# Fitting a nanobody to an acidic helical surface

How does a binder grip a small greasy patch surrounded by negative charge? On the helices of this DUF4164 domain-containing protein, leucine and isoleucine side chains lie among glutamates, which are costly to pull away from water.

The target sequence: MSDVLLTIPEIDRRIAAIRENLRELIEQAAAFSGAADEERASERIAEQEEELERLTKRRDELAKGQA

The starting nanobody: QVQLVESGGALVQPGGSLRLSCAASGFTSGIGLMRWYRQAPGKEREWVAAILLKSGITTYEDSVKGRFTISRDDARNTVYLQMNSLKPEDTAVYYCAASAKDSRFGGGGGGSREHWGQGTQVTVSS

All structures and binding changes here are computed predictions, not laboratory observations. Residues are numbered sequentially along each chain, not by an antibody scheme. Mutations are always in the nanobody, whose binding loops are CDR1, CDR2 and CDR3. Each mutant is compared with the parent sequence, the best design up to that point.

## 1. Ile57→Ala + Arg104→Ser

Ile57 in CDR2 rests on target Arg19 and Leu22, while Arg104 in CDR3 has no lasting partner. Would Ile57→Ala + Arg104→Ser hurt binding?

Yes, it's predicted to hurt. No reliable bound arrangement emerges. Lost isoleucine packing is a plausible cause, though the two mutations cannot be separated.

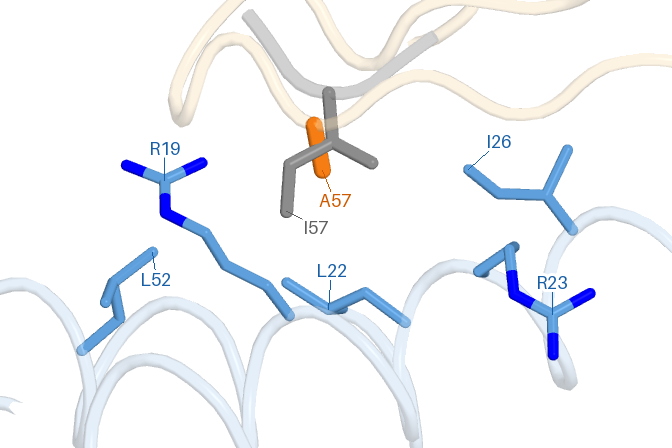
Ile57→Ala, old side chain gray and new orange, with target Arg19, Leu22, Arg23 and Ile26 in blue. Each close-up shows one of several predicted models, with close polar atoms joined by dashes; the text goes by what most predictions agree on, which may be fewer bonds.

## 2. Phe105→Tyr

Phe105 in CDR3 makes no stable contact. Is Phe105→Tyr harmful or helpful?

Neither; the prediction is roughly neutral, and the parent sequence stays. Tyrosine finds no partner either, although binder Arg35 gains a salt bridge to target Glu38.

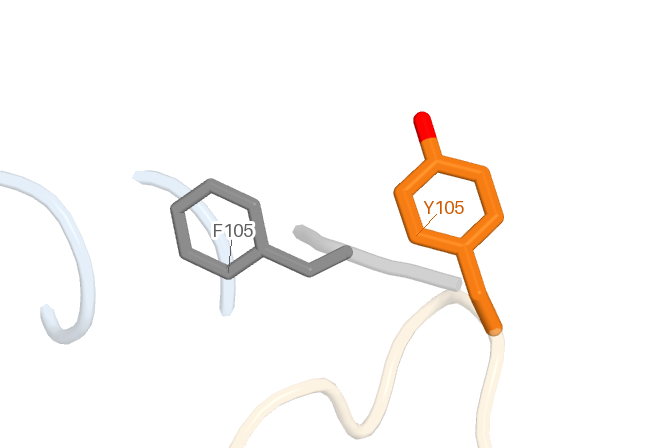
Phe105→Tyr, with the old binder overlaid on the new pose and no target residue in range.

## 3. Thr59→Tyr + Phe105→Glu

Thr59 in CDR2 touches target Arg23, Ile26 and Glu27, hydrogen-bonding to the last; Phe105 is free. Would Thr59→Tyr + Phe105→Glu disrupt binding?

No, predicted binding looks undisturbed. The nanobody shifts, and Tyr59 meets target Leu22, Arg23 and Ile26 while bonding to Arg19's backbone. Packing lost elsewhere in CDR2 may offset this. Neither mutation is kept.

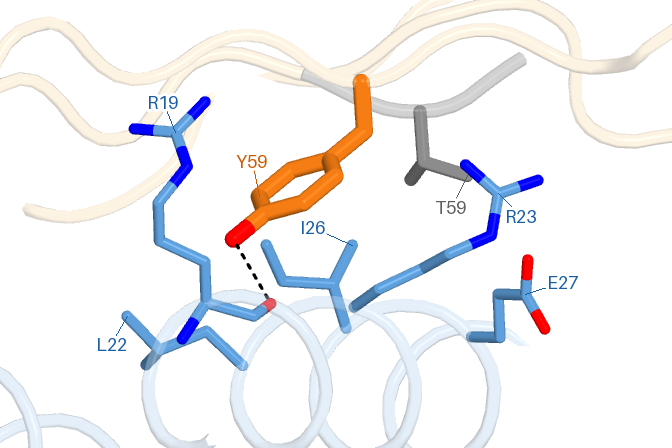
Thr59→Tyr beside target Arg19, Leu22, Arg23, Ile26 and Glu27.

## 4. Leu52→Phe + Glu114→Asp

The binder's Leu52, in CDR2, nestles among target Leu22, Ile26, Ile45 and Glu49. Glu114 in CDR3 sits near the similarly charged target Glu38. Would Leu52→Phe + Glu114→Asp make binding weaker or stronger?

Weaker, the model predicts, and it cannot place the nanobody confidently. Phenylalanine may fit leucine's niche poorly, but aspartate could contribute.

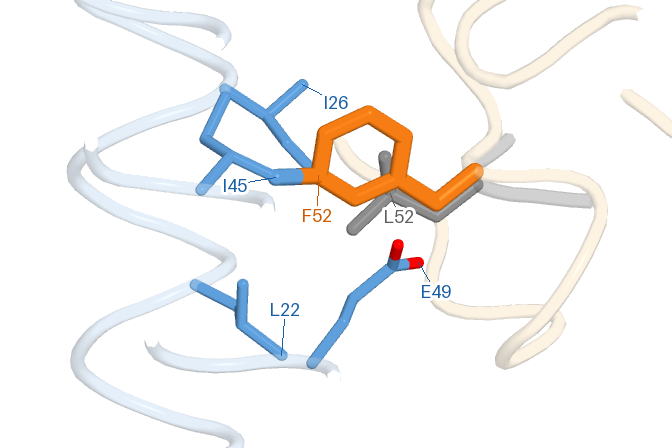
Leu52→Phe among target Leu22, Ile26, Ile45 and Glu49.

## 5. Ser112→Trp

Ser112 in CDR3 only grazes target Glu38. Does Ser112→Trp strengthen, weaken or preserve binding?

It strengthens it, by this prediction, and joins the parent sequence. Tryptophan lies against target Ser42 and Glu43, hydrogen-bonding to the latter. As the nanobody shifts, target Glu38 gains a salt bridge from binder Arg35, a hydrogen bond from Ser99 and packing from Glu114. The broad ring probably anchors the loop.

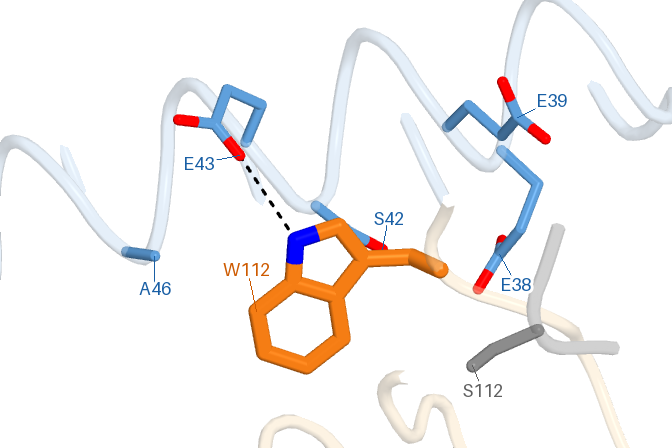
Ser112→Trp with target Glu38, Glu39, Ser42, Glu43 and Ala46.

## 6. Trp112→Pro

Trp112 now covers target Ser42 and Glu43. Would Trp112→Pro hurt the nanobody's grip?

Yes, it's predicted to hurt badly. Proline holds no contact, and the repositioned binder loses both bonds to target Glu38. Removing the large ring probably matters, and proline may also constrain the loop.

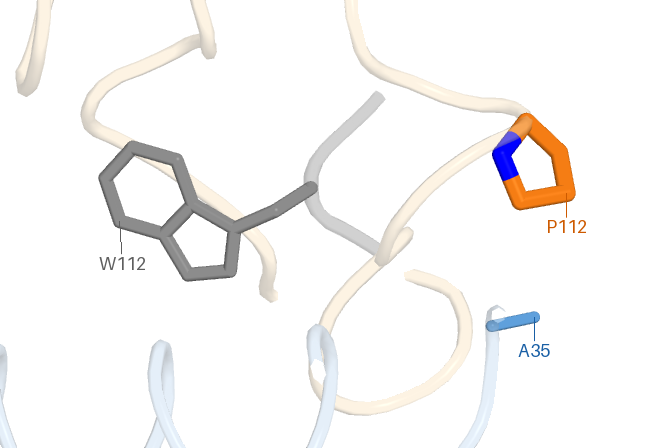
Trp112→Pro near target Ala35, with the old binder overlaid on the new pose.

## 7. Ser99→Gln

Ser99 in CDR3 hydrogen-bonds to target Glu38. Is Ser99→Gln harmful or helpful to the complex?

Harmful, in the model. Glutamine bonds to target Ser42 instead, and binder Glu114 stops packing against Glu38. A short side chain may fit this space better.

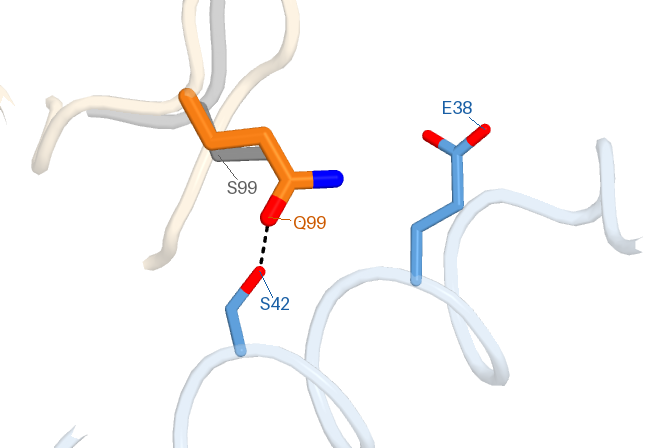
Ser99→Gln beside target Glu38 and Ser42.

## 8. Ile57→Thr

Ile57 leans on target Arg19 and Leu22. Would Ile57→Thr disrupt binding?

Yes, predicted binding suffers. Threonine merely brushes target Arg19, Leu22, Arg23 and Ile26. Smaller and more polar, it probably buries less greasy surface.

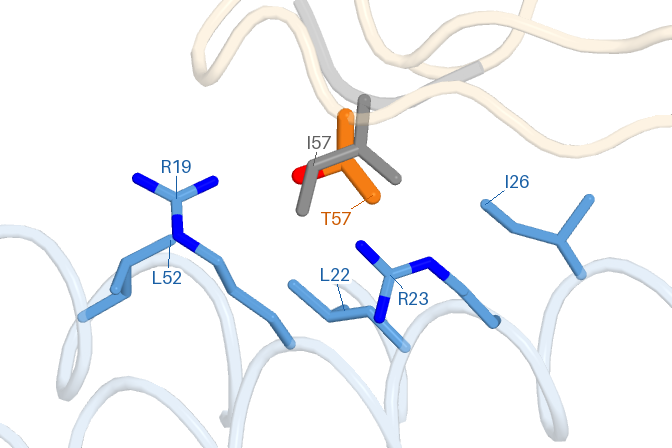
Ile57→Thr with target Arg19, Leu22, Arg23 and Ile26.

## 9. Leu52→Arg

Binder Leu52 occupies the hydrophobic patch beside target Glu49. Would the Leu52→Arg mutant bind more weakly or more strongly?

Much more weakly, by prediction, with no dependable bound structure. Burying a charge against target Leu22, Ile26 and Ile45 likely costs more than the nearby glutamate could repay.

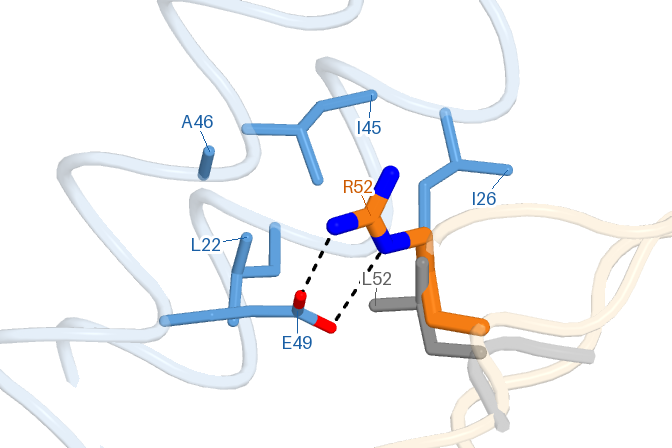
Leu52→Arg among target Leu22, Ile26, Ile45 and Glu49.

## 10. Lys54→Pro

Lys54 in CDR2 forms a salt bridge with target Glu53. Does Lys54→Pro strengthen, weaken or preserve binding?

It weakens it, by the computed estimate. Proline touches target Glu49 but cannot replace the bridge. Binder Ser55 also loses its backbone hydrogen bond to Glu49, suggesting a disturbed loop.

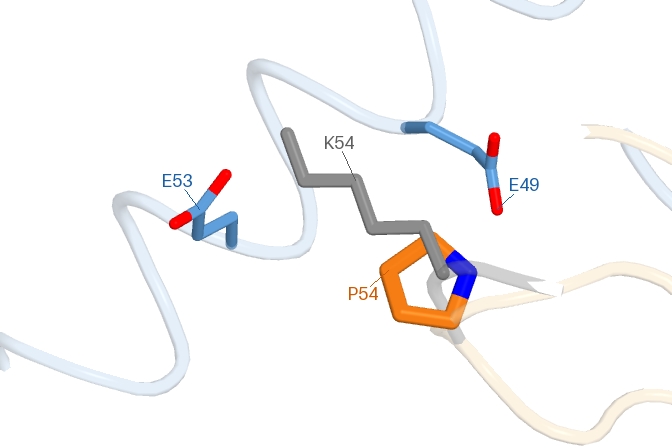
Lys54→Pro beside target Glu49 and Glu53.

## 11. Arg35→Glu

Arg35 in CDR1 pairs with target Glu38. Would Arg35→Glu hurt binding?

Yes, the predicted damage is large, and the model settles on no convincing complex. The likely reason is that reversing the charge turns attraction into repulsion.

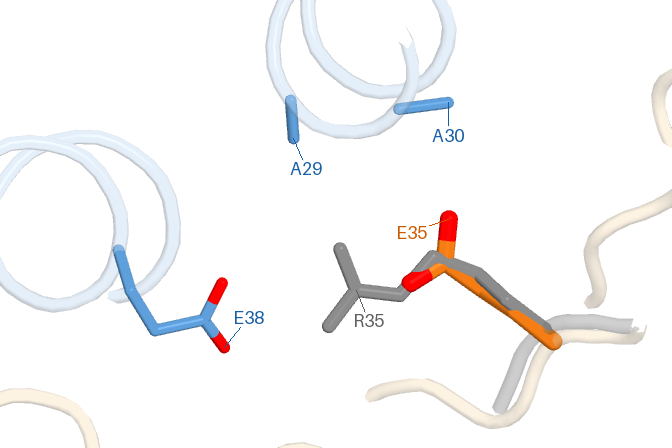
Arg35→Glu overlaid on the earlier pose, with target Ala29, Ala30 and Glu38.

## 12. Lys54→His + Trp112→Lys

Lys54 bridges to target Glu53, and Trp112 rests on target Ser42 and Glu43. Is Lys54→His + Trp112→Lys harmful or helpful?

Very harmful, the model says. Histidine offers Glu53 a hydrogen bond in place of the salt bridge, while Lys112 finds no stable partner. Both losses may contribute.

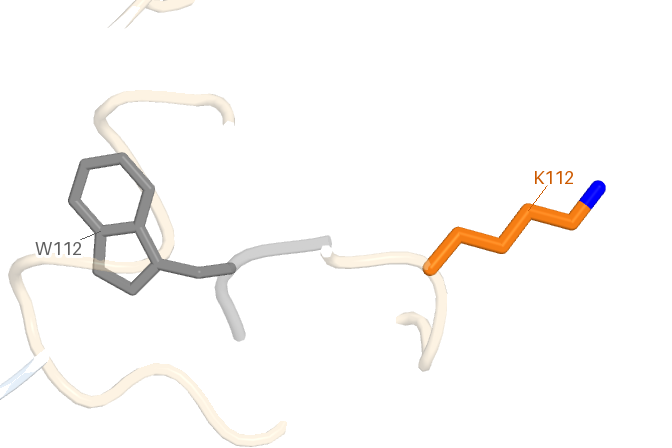
Trp112→Lys, with the old binder overlaid on the new pose and no target residue in range.

## 13. Asp102→Asn + Trp112→Ser

Asp102 in CDR3 has no regular contact, whereas Trp112 engages target Ser42 and Glu43. Would Asp102→Asn + Trp112→Ser disrupt binding?

Yes, modelled binding drops. Neither new residue holds the target, and the shifted nanobody loses its bonds to target Glu38. This roughly reverses mutant 5, pointing to the missing tryptophan.

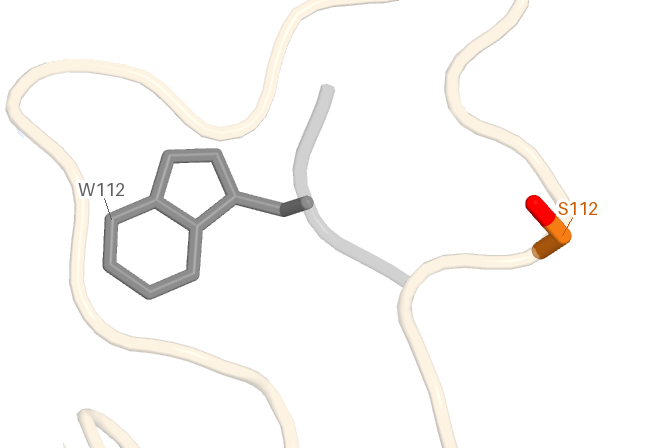
Trp112→Ser, with the old binder overlaid on the new pose and no target residue in range.

## 14. Ile57→Leu + Glu114→Tyr

Ile57 contacts target Arg19 and Leu22, and Glu114 presses against target Glu38. Would Ile57→Leu + Glu114→Tyr leave binding weaker or stronger?

Weaker is the prediction. Leucine keeps both contacts and adds target Arg23, while tyrosine meets Glu38 without charge repulsion. These contacts don't explain the decline.

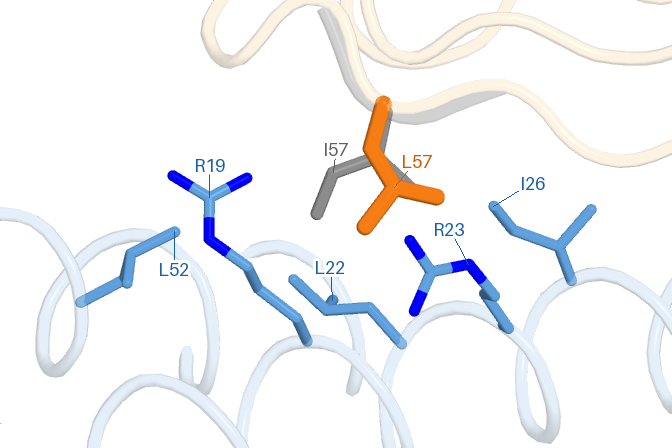
Ile57→Leu with target Arg19, Leu22, Arg23 and Ile26.

## 15. Trp112→Arg

Trp112 spans target Ser42 and the acidic Glu43. Does Trp112→Arg strengthen, weaken or preserve binding?

It weakens it, according to the model. Arginine makes no persistent contact, and the binder moves, lifting its Leu33 off target Ile26. Positive charge seems a poor substitute for the ring's packing.

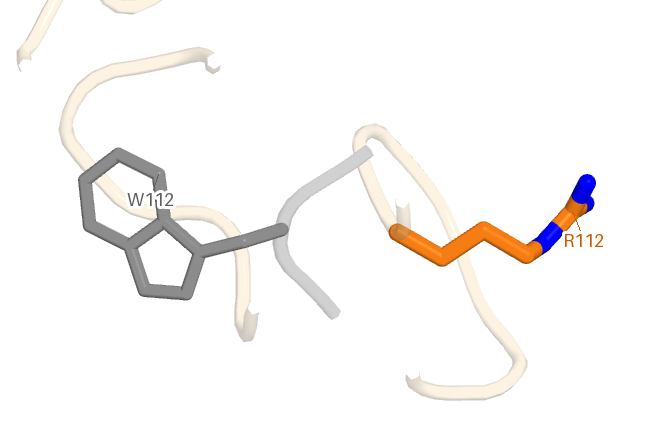
Trp112→Arg, with the old binder overlaid on the new pose and no target residue in range.

## 16. Ser99→His + Glu114→Asn

Ser99 and Glu114 both contact target Glu38. Would Ser99→His + Glu114→Asn hurt binding?

Yes, it's expected to hurt. Both new residues hydrogen-bond to Glu38 and histidine also reaches target Ser42, but binder Thr59 leaves target Arg23. Bulk at 99 may be responsible, though this pair cannot establish that.

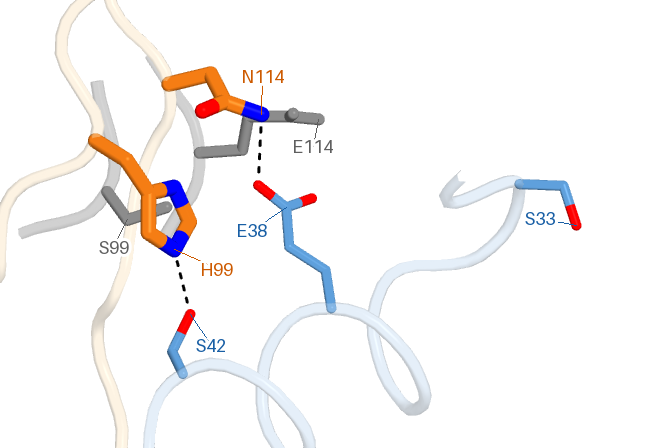
Ser99→His + Glu114→Asn near target Ser33, Glu38 and Ser42.

## 17. Leu52→His

Binder Leu52 touches target Leu22, Ile26, Ile45 and Glu49. Is Leu52→His harmful or helpful?

Harmful, by prediction. Histidine bonds to Glu49 but loses Ile45, and binder Ser55 gives up both its hydrogen bonds to Glu49. A polar ring appears ill suited to this greasy spot.

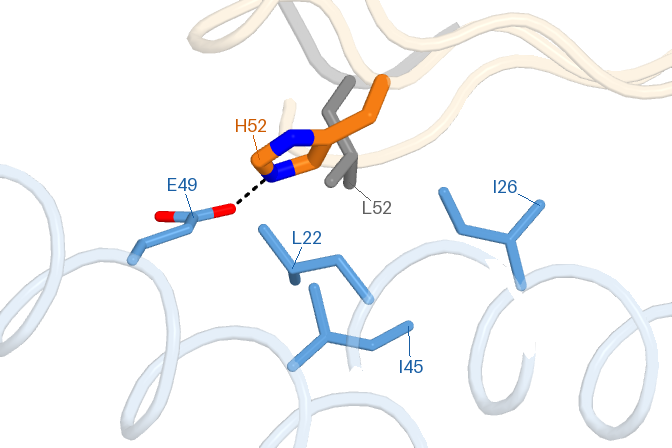
Leu52→His among target Leu22, Ile26, Ile45 and Glu49.

## 18. Ser99→Leu + Trp112→Tyr

Ser99 bonds to target Glu38, and Trp112 to target Glu43. Would Ser99→Leu + Trp112→Tyr disrupt binding?

Yes, computed binding falls. Leucine lies against target Glu38 and Ser42, and tyrosine reaches only Ser42. The remaining packing probably cannot make up for the lost hydrogen bonds.

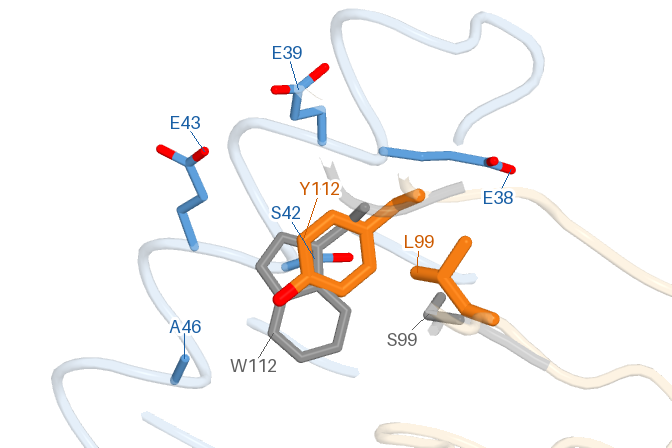
Ser99→Leu + Trp112→Tyr with target Glu38, Glu39, Ser42 and Glu43.

## 19. Thr59→Ser + Glu114→Ile

In the parent sequence, Thr59 rests on target Arg23 and Ile26, and Glu114 abuts target Glu38. Would Thr59→Ser + Glu114→Ile make binding weaker or stronger?

Stronger, the model predicts, and both mutations are kept. Serine hydrogen-bonds to target Glu27, isoleucine meets Glu38 without an opposing negative charge, and binder Arg35 gains a bond to target Ala29's backbone. Relieved repulsion is plausible, but other neutral residues at 114 appeared in losing pairs, and neither mutation was tested alone.

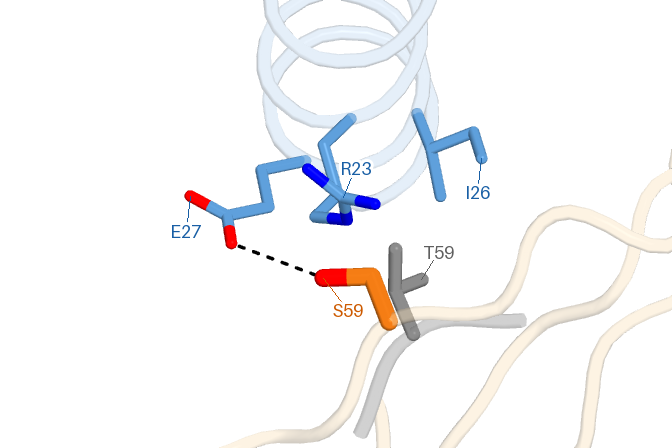
Thr59→Ser beside target Arg23, Ile26 and Glu27.

## What this target wants

The best design carries Thr59→Ser + Ser112→Trp + Glu114→Ile. It is predicted to bind far better than the start, with moderate confidence in the modelled interface.

Its sequence: QVQLVESGGALVQPGGSLRLSCAASGFTSGIGLMRWYRQAPGKEREWVAAILLKSGITSYEDSVKGRFTISRDDARNTVYLQMNSLKPEDTAVYYCAASAKDSRFGGGGGGWRIHWGQGTQVTVSS

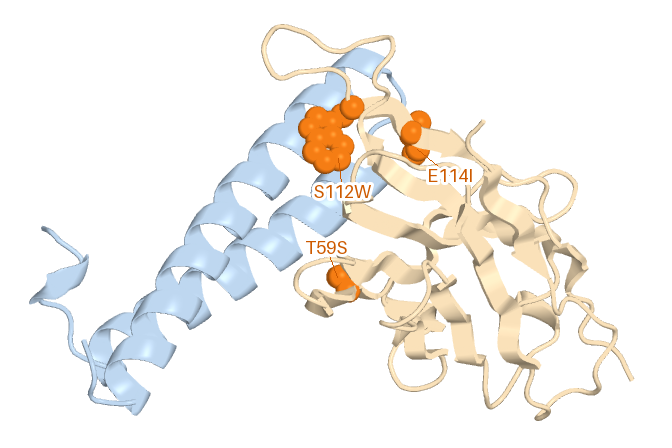
The final complex, target pale blue and binder pale orange, with side chains that differ from the start as orange spheres.

The predictions favor aliphatic side chains on the greasy patch around target Leu22 and Ile26, supplied by binder Leu52 and Ile57. They also favor tryptophan at binder position 112, lying against target Ser42.

Around these, the model prefers well-placed partners for the target's glutamates. Binder Arg35 and Lys54 form salt bridges to Glu38 and Glu53, while the small binder residues Ser55, Ser59 and Ser99 hydrogen-bond to Glu49, Glu27 and Glu38, respectively. The binder's Ser59 and Ile114 are supported only as a pair.

In the binder, the predictions argue against charge or rings at 52, smaller residues at 57, an acid at 35, proline at 54, bulk at 99 and replacing Trp112. Even on this acidic surface, they favor positive charge only where it reaches a partner without displacing good packing.